The starting design was a helical minibinder of 79 residues, modelled with its second, third and fourth helices gathered around a hydrophobic loop of the target, a DUF2147 domain-containing protein from Hymenobacter. All structures and effects on binding described here were computed, not measured, and rest on a prediction model's assessment of the interface.

Target sequence: MKYLLLPLLLCLQALVPASAQTPLPLGIWADDTGDTHIELYRCGEQLCGRLVWLRTPADANGKPLLDEHHPDPAKRSQPLQNLTVLQNLRYNPQNDRWEDGSLYDPENGRTYSCYVAAAGKDKLEVKGYIGFSLIGRSHYWSRVK

Starting binder sequence: MFREVLEKFFRILRELKKNKDPEVRKRIIERFEREFERFWGELDDEEWEEFLEYFDRIRDSRFFRAFERLYREFRRELR

The predicted pose of the binder on its target:
């Protein structure tokens, strides 16, 4: 009886490190307003994201919405559909989040620094910040697919 | 209102630098981080746009660079 517990404890110790990794948050996520869906996908060793759905996909004239506030005039005619909005995110195991990325907001043409972290089941925290990470706002996205 | 908030938090960090007790410093910096982060996180879209315009004017100022350096010193201490 006293020798049967030792092998079990060794097996449990071996399992803990391998099972502690955060899964990649791939798939389609609704932003906190529900007005956009963002697809998160693997881009090399990084996590990237693109707009794949807009609640209002066209302007008053029935034309697709464009990236009209982009700081580069040559890019202002590109559509919002499939626009890349998240890039350069790399996983940091010490903080358990995807960090040092950029988040582009087509409503104002600004790019923020960002991180993405799990925020419960089928929820993500996406924080856009400027300067250092405390100066920013968090948005909570919900999985669609 | 943003200038006053940044100056208040910078003053807290400067006063904290004078404290020699590591446990007091740790508790105060962790409280500072929560309160500072909460202030920005609670801005609505209009307030955030106002801050972005303000920040564009001050991002390279001596004040904001000093703030960033001081905060980075404390972050290294928490590692």
């Amino acid at each position: 009886m006293k020798y049967l517990l030792l092998p079990l404890l060794l097996c449990l110790q071996a399992l803990v490190p391998a099972s502690a990794q955060t899964p990649l948050p791939l798939g389609i996520w609704a932003d906190d307003t529900g007005d956009t869906h963002i697809e998160l996908y693997r881009c090399g060793e990084q996590l990237c994201g693109r707009l794949v759905w807009l609640r209002t996909p066209a302007d008053a004239n029935g034309k697709p919405l464009l990236d009209e506030h982009h700081p580069d005039p040559a890019k202002r005619s590109q559509p919002l559909q499939n626009l890349t909005v998240l890039q350069n995110l790399r996983y940091n195991p010490q903080n358990d989040r995807w960090e040092d990325g950029s988040l582009y907001d087509p409503e104002n043409g600004r790019t923020y620094s960002c991180y993405v972290a799990a925020a419960g089941k089928d929820k993500l925290e996406v924080k856009g910040y400027i300067g250092f990470s405390l100066i920013g706002r968090s948005h909570y996205w919900s999985r669609v697919k | 209102m943003f200038r006053e908030v940044l100056e208040k938090f910078f003053r807290i960090l400067r006063e904290l630098k004078k404290n020699k007790d590591p446990e007091v410093r740790k508790r105060i910096i962790e409280r500072f981080e929560r309160e500072f982060e909460r202030f920005w996180g609670e801005l609505d879209d209009e307030e955030w746009e106002e801050f972005l315009e303000y920040f564009d004017r001050i991002r390279d100022s001596r004040f904001f660079r000093a703030f960033e350096r001081l905060y980075r010193e404390f972050r290294r201490e928490l590692r």

The target loop ran from I130 to I135 (throughout, residues numbered above 100 are the target's and all others the binder's). Binder F36 lay against F132, L134 and I135, with E33 beside L134 and W40 beside I135. From helix 3, W48, F51, L52 and F55 together covered I130, I135 and the nearby strand residue Y112, while F64, F67, E68 and Y71 of helix 4 surrounded F132. Around this patch, salt bridges joined E37 to K127, D45 to R137 and D56 to R110. Each candidate was made from the best design so far, the parent, and compared with it.

The first candidate combined F36R, E37F, F55L and E68L, and was predicted to bind much more weakly. Arginine at 36 gave up F132 and I135 and placed a positive charge near target K127, just as E37F removed that lysine's salt bridge. L55 touched I135 instead of I130, L68 stayed on F132, and the binder shifted on the target. Lost hydrophobic cover and charge repulsion probably both contributed.

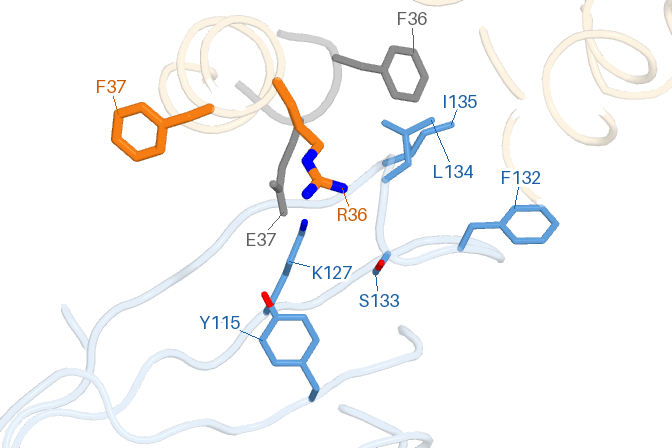
Binder edits F36R and E37F near target K127, F132, L134 and I135, with old side chains in gray, new ones in orange and target residues in blue. Only one of the repeated predictions is pictured each time, with dashes for its possible hydrogen bonds; the text follows the consensus of the predictions, so the two can differ.

D45N, E49I, E53D and F55L, all in helix 3, were together predicted to be strongly deleterious. In the parent, D45 paired with R137, E49 hydrogen-bonded to N108, E53 grazed R110 and F55 rested on I130. The candidate could not be placed reliably, leaving no new contacts to examine, although removing acidic groups near the target's arginines may have played a part.

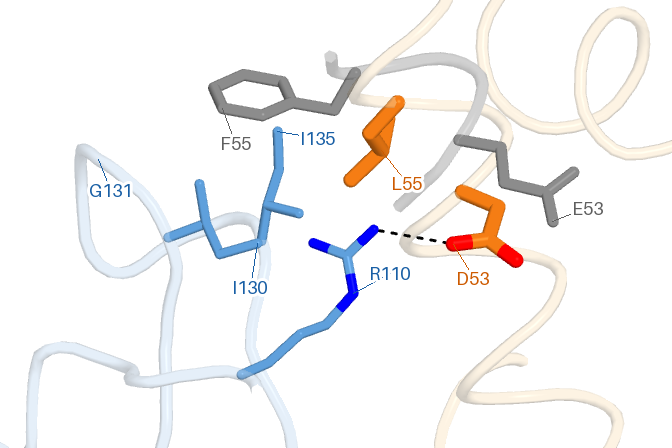
Binder edits F55L and E53D beside target R110, I130 and I135.

A candidate carrying E37D, E49P, F51W and F64Q was expected to reduce affinity sharply. No dependable binding mode emerged. Plausible causes included a shorter reach toward K127, a proline disturbing helix 3, a bulkier ring against I130 and I135, and a polar amide where F64 had met F132 and I135.

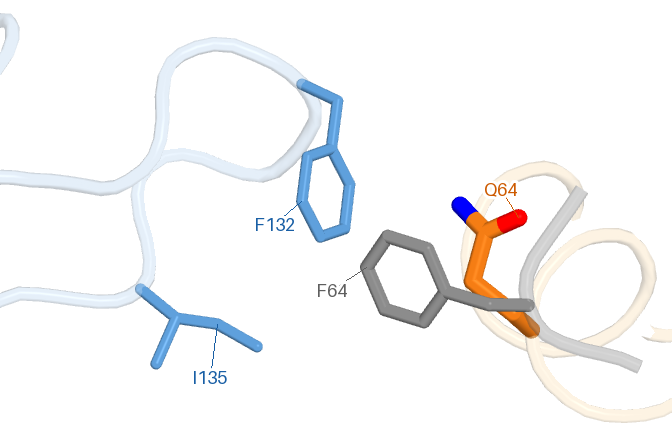
Binder edit F64Q with target F132 and I135.

The paired edits E33A and L52A were predicted to be harmful. A33 scarcely reached L134, and A52 kept R110 but no longer touched Y112 or I130. Although W48 picked up I130, F36 lost F132 and I135, and the E37 salt bridge opened. Alanine seemed too small to cover the surface that the original side chains had occupied.

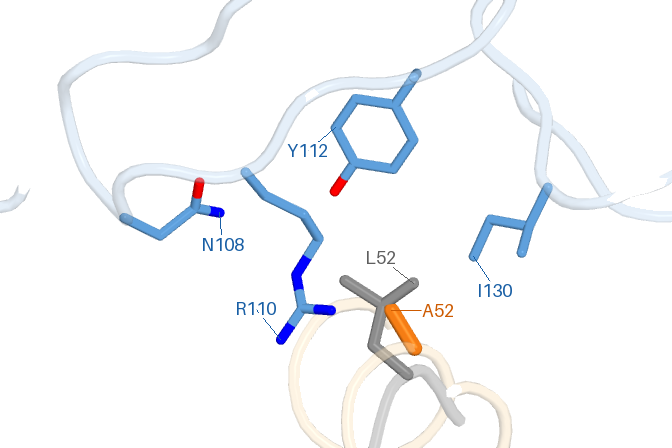
Binder edit L52A facing target R110, Y112 and I130.

With F36I and D45S, the binder was predicted to bind far more weakly. Isoleucine only brushed L134, where phenylalanine had spanned F132, L134 and I135, and serine could not replace the salt bridge to R137. A central hydrophobic contact and a peripheral charge pair thus disappeared together, and either could have accounted for the decline.

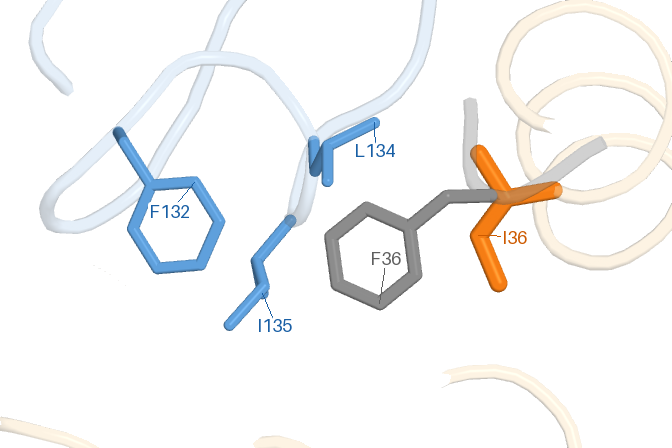
Binder edit F36I against target F132, L134 and I135.

The combination of E33Q, E37D, F67V and Y71H was expected to reduce affinity. Locally, little looked amiss: Q33 added hydrogen bonds to S133, D37 kept the bridge to K127 while leaving L134, and V67 and H71 still touched F132. However, position 71 also lost L134, F36 lost F132 and I135, and the L43 backbone released R137. The new polar bonds apparently did not compensate for thinner packing around the loop.

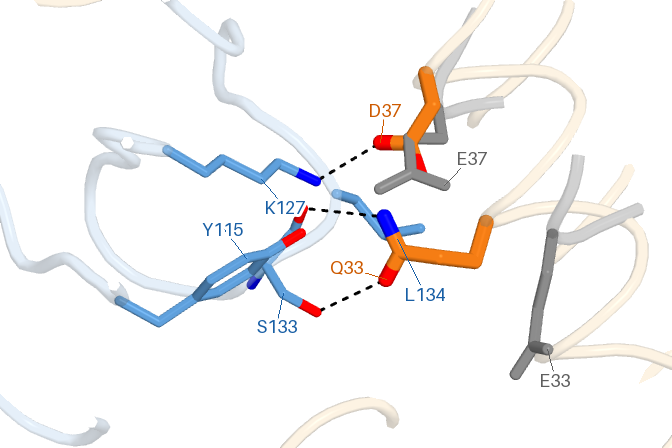
Binder edits E33Q and E37D near target K127, S133 and L134.

Next came W40Q, G41D, L52W and F55W, a set predicted to be deleterious. Q40 exchanged packing against I135 for hydrogen bonds to the backbone of L134 and G136, while D41 lost the main-chain bond that glycine had made with G136. The new tryptophans reached further, W52 to Y129 and W55 to I135, but any benefit appeared to be outweighed, perhaps by the losses along helix 2.

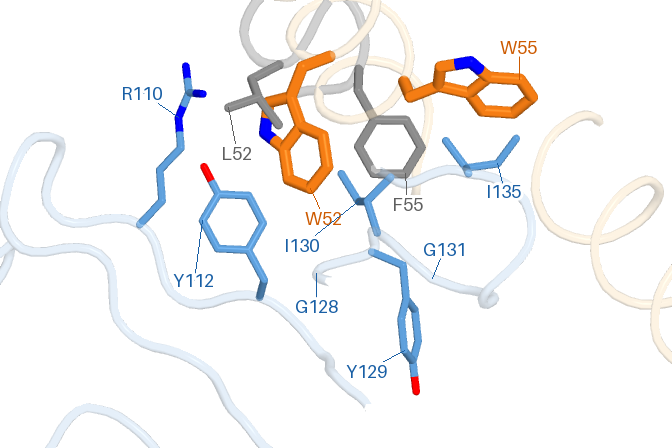
Binder edits L52W and F55W among target R110, Y112, Y129, I130 and I135.

W40N with L52V was predicted to be very harmful. Valine retained the leucine's partners, R110, Y112 and I130, whereas asparagine left I135 and bonded to the backbone of G136. The links from E37 to K127 and from L43 to R137 also vanished. This pattern pointed toward the loss of a hydrophobic ring at 40, though the shorter valine could not be excluded.

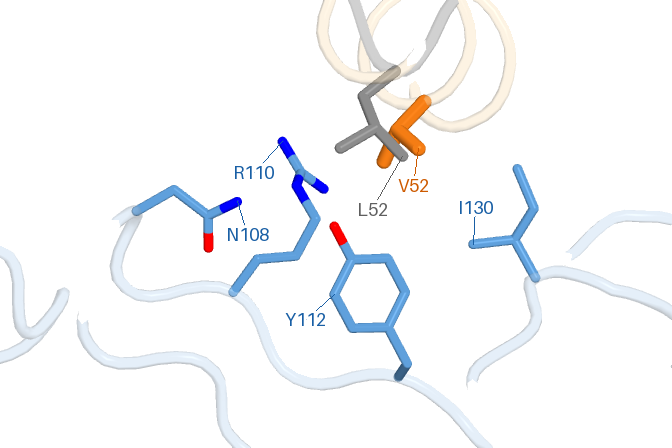
Binder edit L52V beside target R110, Y112 and I130.

The candidate bearing E33K, W40D, F51Y and L52A was predicted to bind much more weakly, and its position on the target was uncertain. Judging from the parent, it put a negative charge beside I135, added a hydroxyl near I130 and I135, trimmed the side chain covering Y112, and reversed the charge next to L134. Several of these changes seemed ill suited to a nonpolar surface.

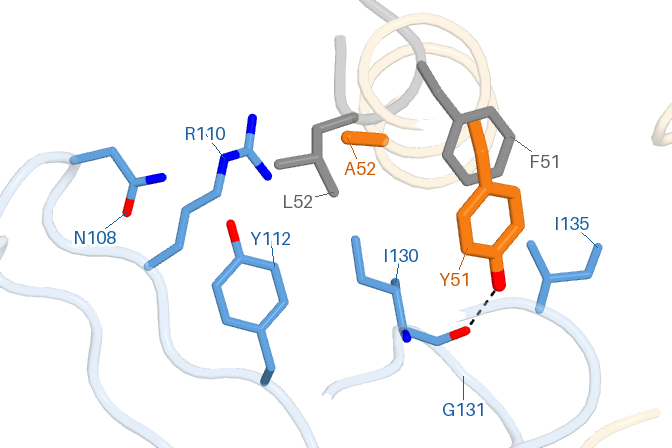
Binder edits L52A and F51Y with target R110, Y112, I130 and I135.

E49P and Y71L together were expected to reduce affinity. Proline removed the hydrogen bond to N108 and may have strained helix 3. L71 settled against S133, away from the tyrosine's partners F132 and L134. Binder R72 and R75 made new contacts with those residues, but were presumably poor substitutes for an aromatic ring.

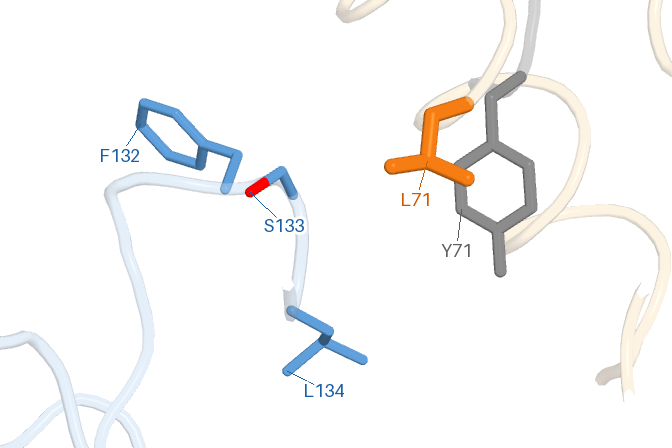
Binder edit Y71L next to target F132, S133 and L134.

Introducing E37Y and D56S was predicted to be deleterious. Tyrosine stayed against L134 but could not form the salt bridge to K127, and serine had no lasting contact where aspartate had paired with R110. Binder E49 took over the pairing with R110, yet the result suggested that the original arrangement of acids suited the target better.

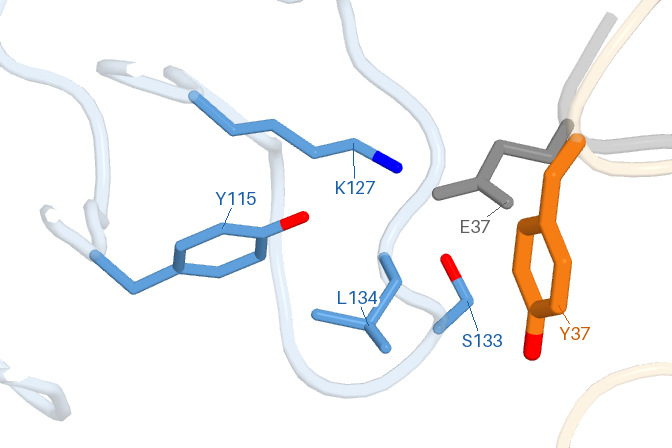
Binder edit E37Y near target K127 and L134.

A candidate with E33Q and F51L was predicted to bind far more weakly. It yielded no trustworthy model of the complex. Because E33Q had earlier been compatible with a defined interface, suspicion fell on the loss of the F51 ring from I130 and I135, although neither edit was tested alone.

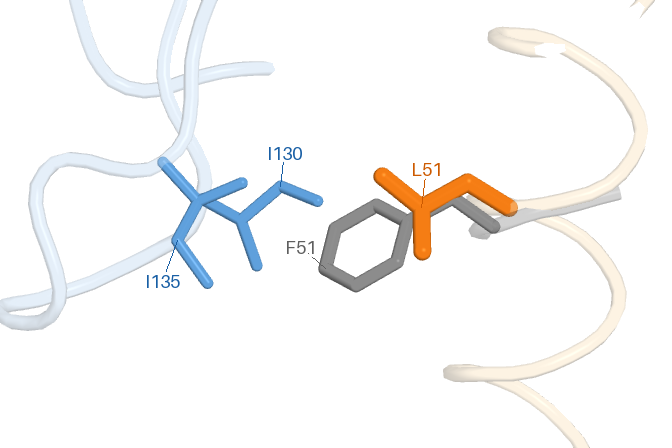
Binder edit F51L facing target I130 and I135.

L52N, E53L, F55L and F64P were jointly predicted to be highly deleterious. N52 hydrogen-bonded to Y112 but left I130, as did the unedited F51, while L55 remained on I130 and position 53 stayed marginal. P64 no longer engaged F132 or I135. Reduced cover of the loop, possibly compounded by a proline within helix 4, offered a likely explanation.

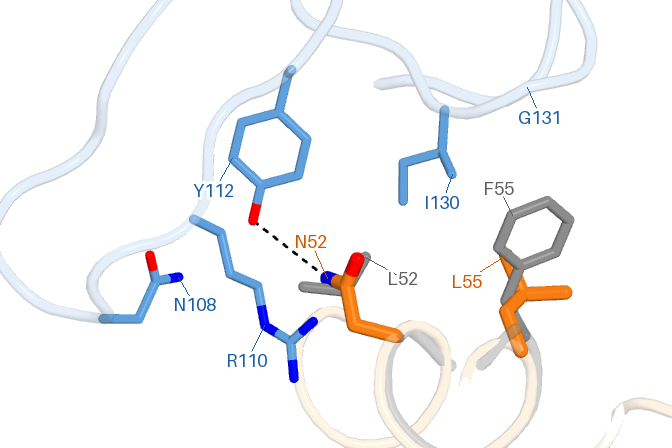
Binder edits L52N and F55L beside target R110, Y112 and I130.

The pairing of I29L and E68K was expected to enhance affinity. Position 29, in helix 2, had no persistent target contact before or after, and K68 lay against F132 as the glutamate had, so the contacts did not explain the gain. Leucine generally favors helices more than isoleucine does, and lysine can lay a long aliphatic stem along an aromatic ring, but both ideas remained conjecture. This candidate became the parent, and both edits were carried forward.

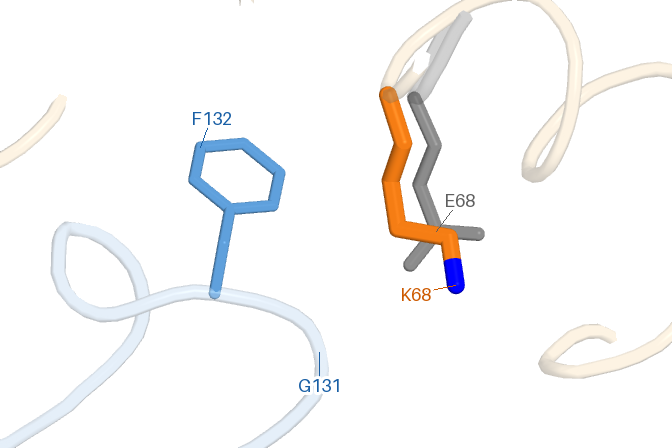
Binder edit E68K with target G131 and F132.

On this new parent, W40F, G41Q, E49L and R65I were predicted to be beneficial. F40 preserved the aromatic contact with I135. Q41 gave up the glycine's main-chain bond to G136, but lay along R137 and S138 and hydrogen-bonded to the S138 backbone. L49 lost the bond to N108, I65 remained away from the target, and F64 lost a contact with G131. The added reach along the target strand was a plausible source of the gain, though no edit was isolated. All four were retained in the next parent.

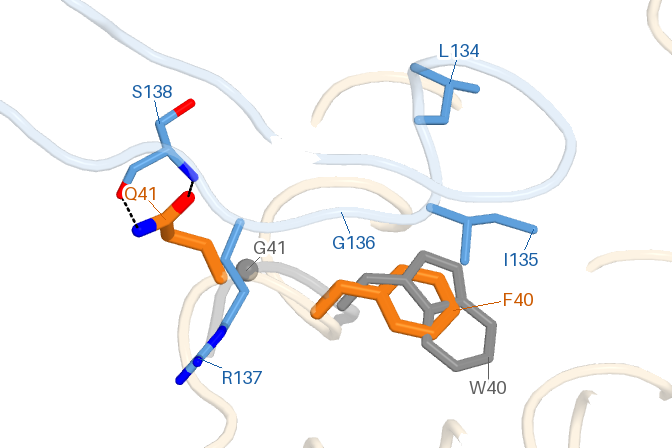
Binder edits W40F and G41Q along target I135, G136, R137 and S138.

Adding E37H and F55Y was predicted to be harmful. Histidine replaced the salt bridge to K127 with a hydrogen bond and no longer touched L134. Tyrosine kept the contact with I130 but brought a hydroxyl to a hydrophobic site. The lost charge pair was the more visible change, although a cost from the hydroxyl was also possible.

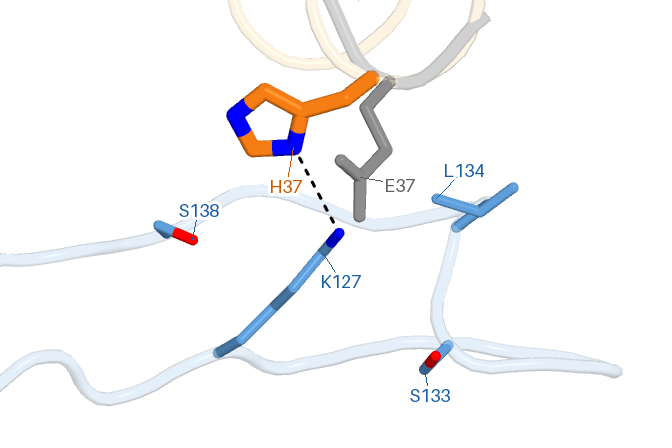
Binder edit E37H near target K127 and L134.

The set L43A, F64L, Y71R and R79Y was expected to reduce affinity greatly. A43 kept its backbone bond to R137, and Y79 gained a hydrogen bond to S133. However, L64 fell away from F132 and I135, R71 held F132 but not L134, and F36 lost F132 and I135. As in earlier candidates, a new polar bond did not seem to offset weaker aromatic packing.

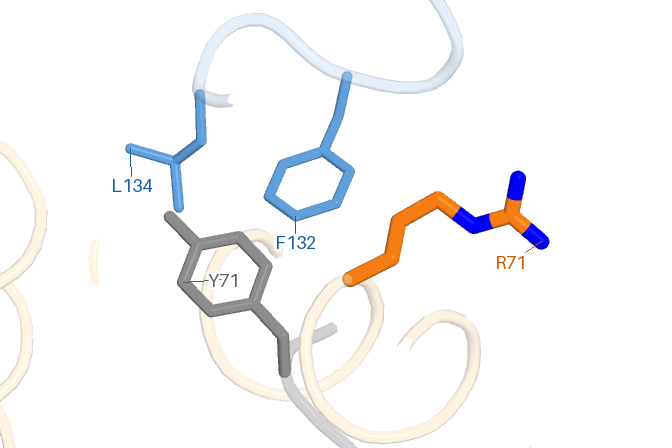
Binder edit Y71R against target F132 and L134.

The best design overall therefore carried I29L, W40F, G41Q, E49L, R65I and E68K. It was predicted to bind more tightly than the starting design, and its interface was modelled with confidence.

Final binder sequence: MFREVLEKFFRILRELKKNKDPEVRKRILERFEREFERFFQELDDEEWLEFLEYFDRIRDSRFFIAFKRLYREFRRELR

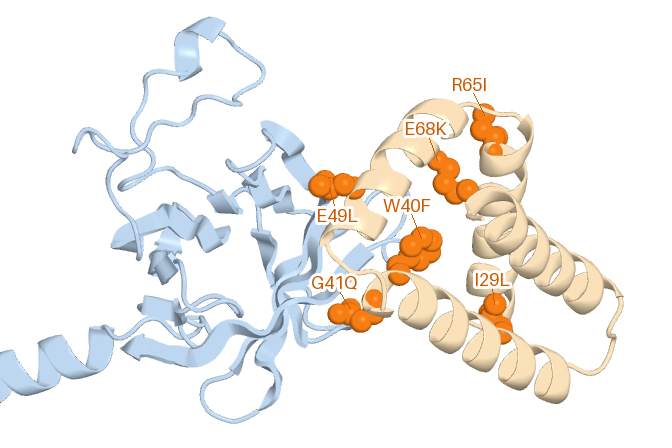
The final complex, with the target in pale blue, the binder in pale orange and side chains that differ from the start as orange spheres.

Taken together, the predictions favored a binder that enclosed the target's I130, F132, L134 and I135 in large hydrophobic side chains: F36 and an aromatic residue at 40 in helix 2, W48, F51, L52 and F55 in helix 3, and F64, F67 and Y71 in helix 4. Around these, they favored keeping the acids E37, D45 and D56 opposite K127, R137 and R110. Glutamine at 41 and lysine at 68 suited the edge of the interface, and the hydrogen bond from position 49 to N108 appeared dispensable. Because edits always came in groups, these preferences remained inferences, and the case for W48, which was never edited, rested on its contacts alone.

The predictions disfavored candidates that put polar, charged or smaller aliphatic residues at the hydrophobic positions, removed the salt-bridging acids, or placed proline in a helix. Every candidate that altered F36, D45, F51 or F64 was predicted to bind much more weakly. The expected gains came from edits at the rim of the interface or away from it, with the aromatic cover of the loop and the surrounding charge pairs preserved.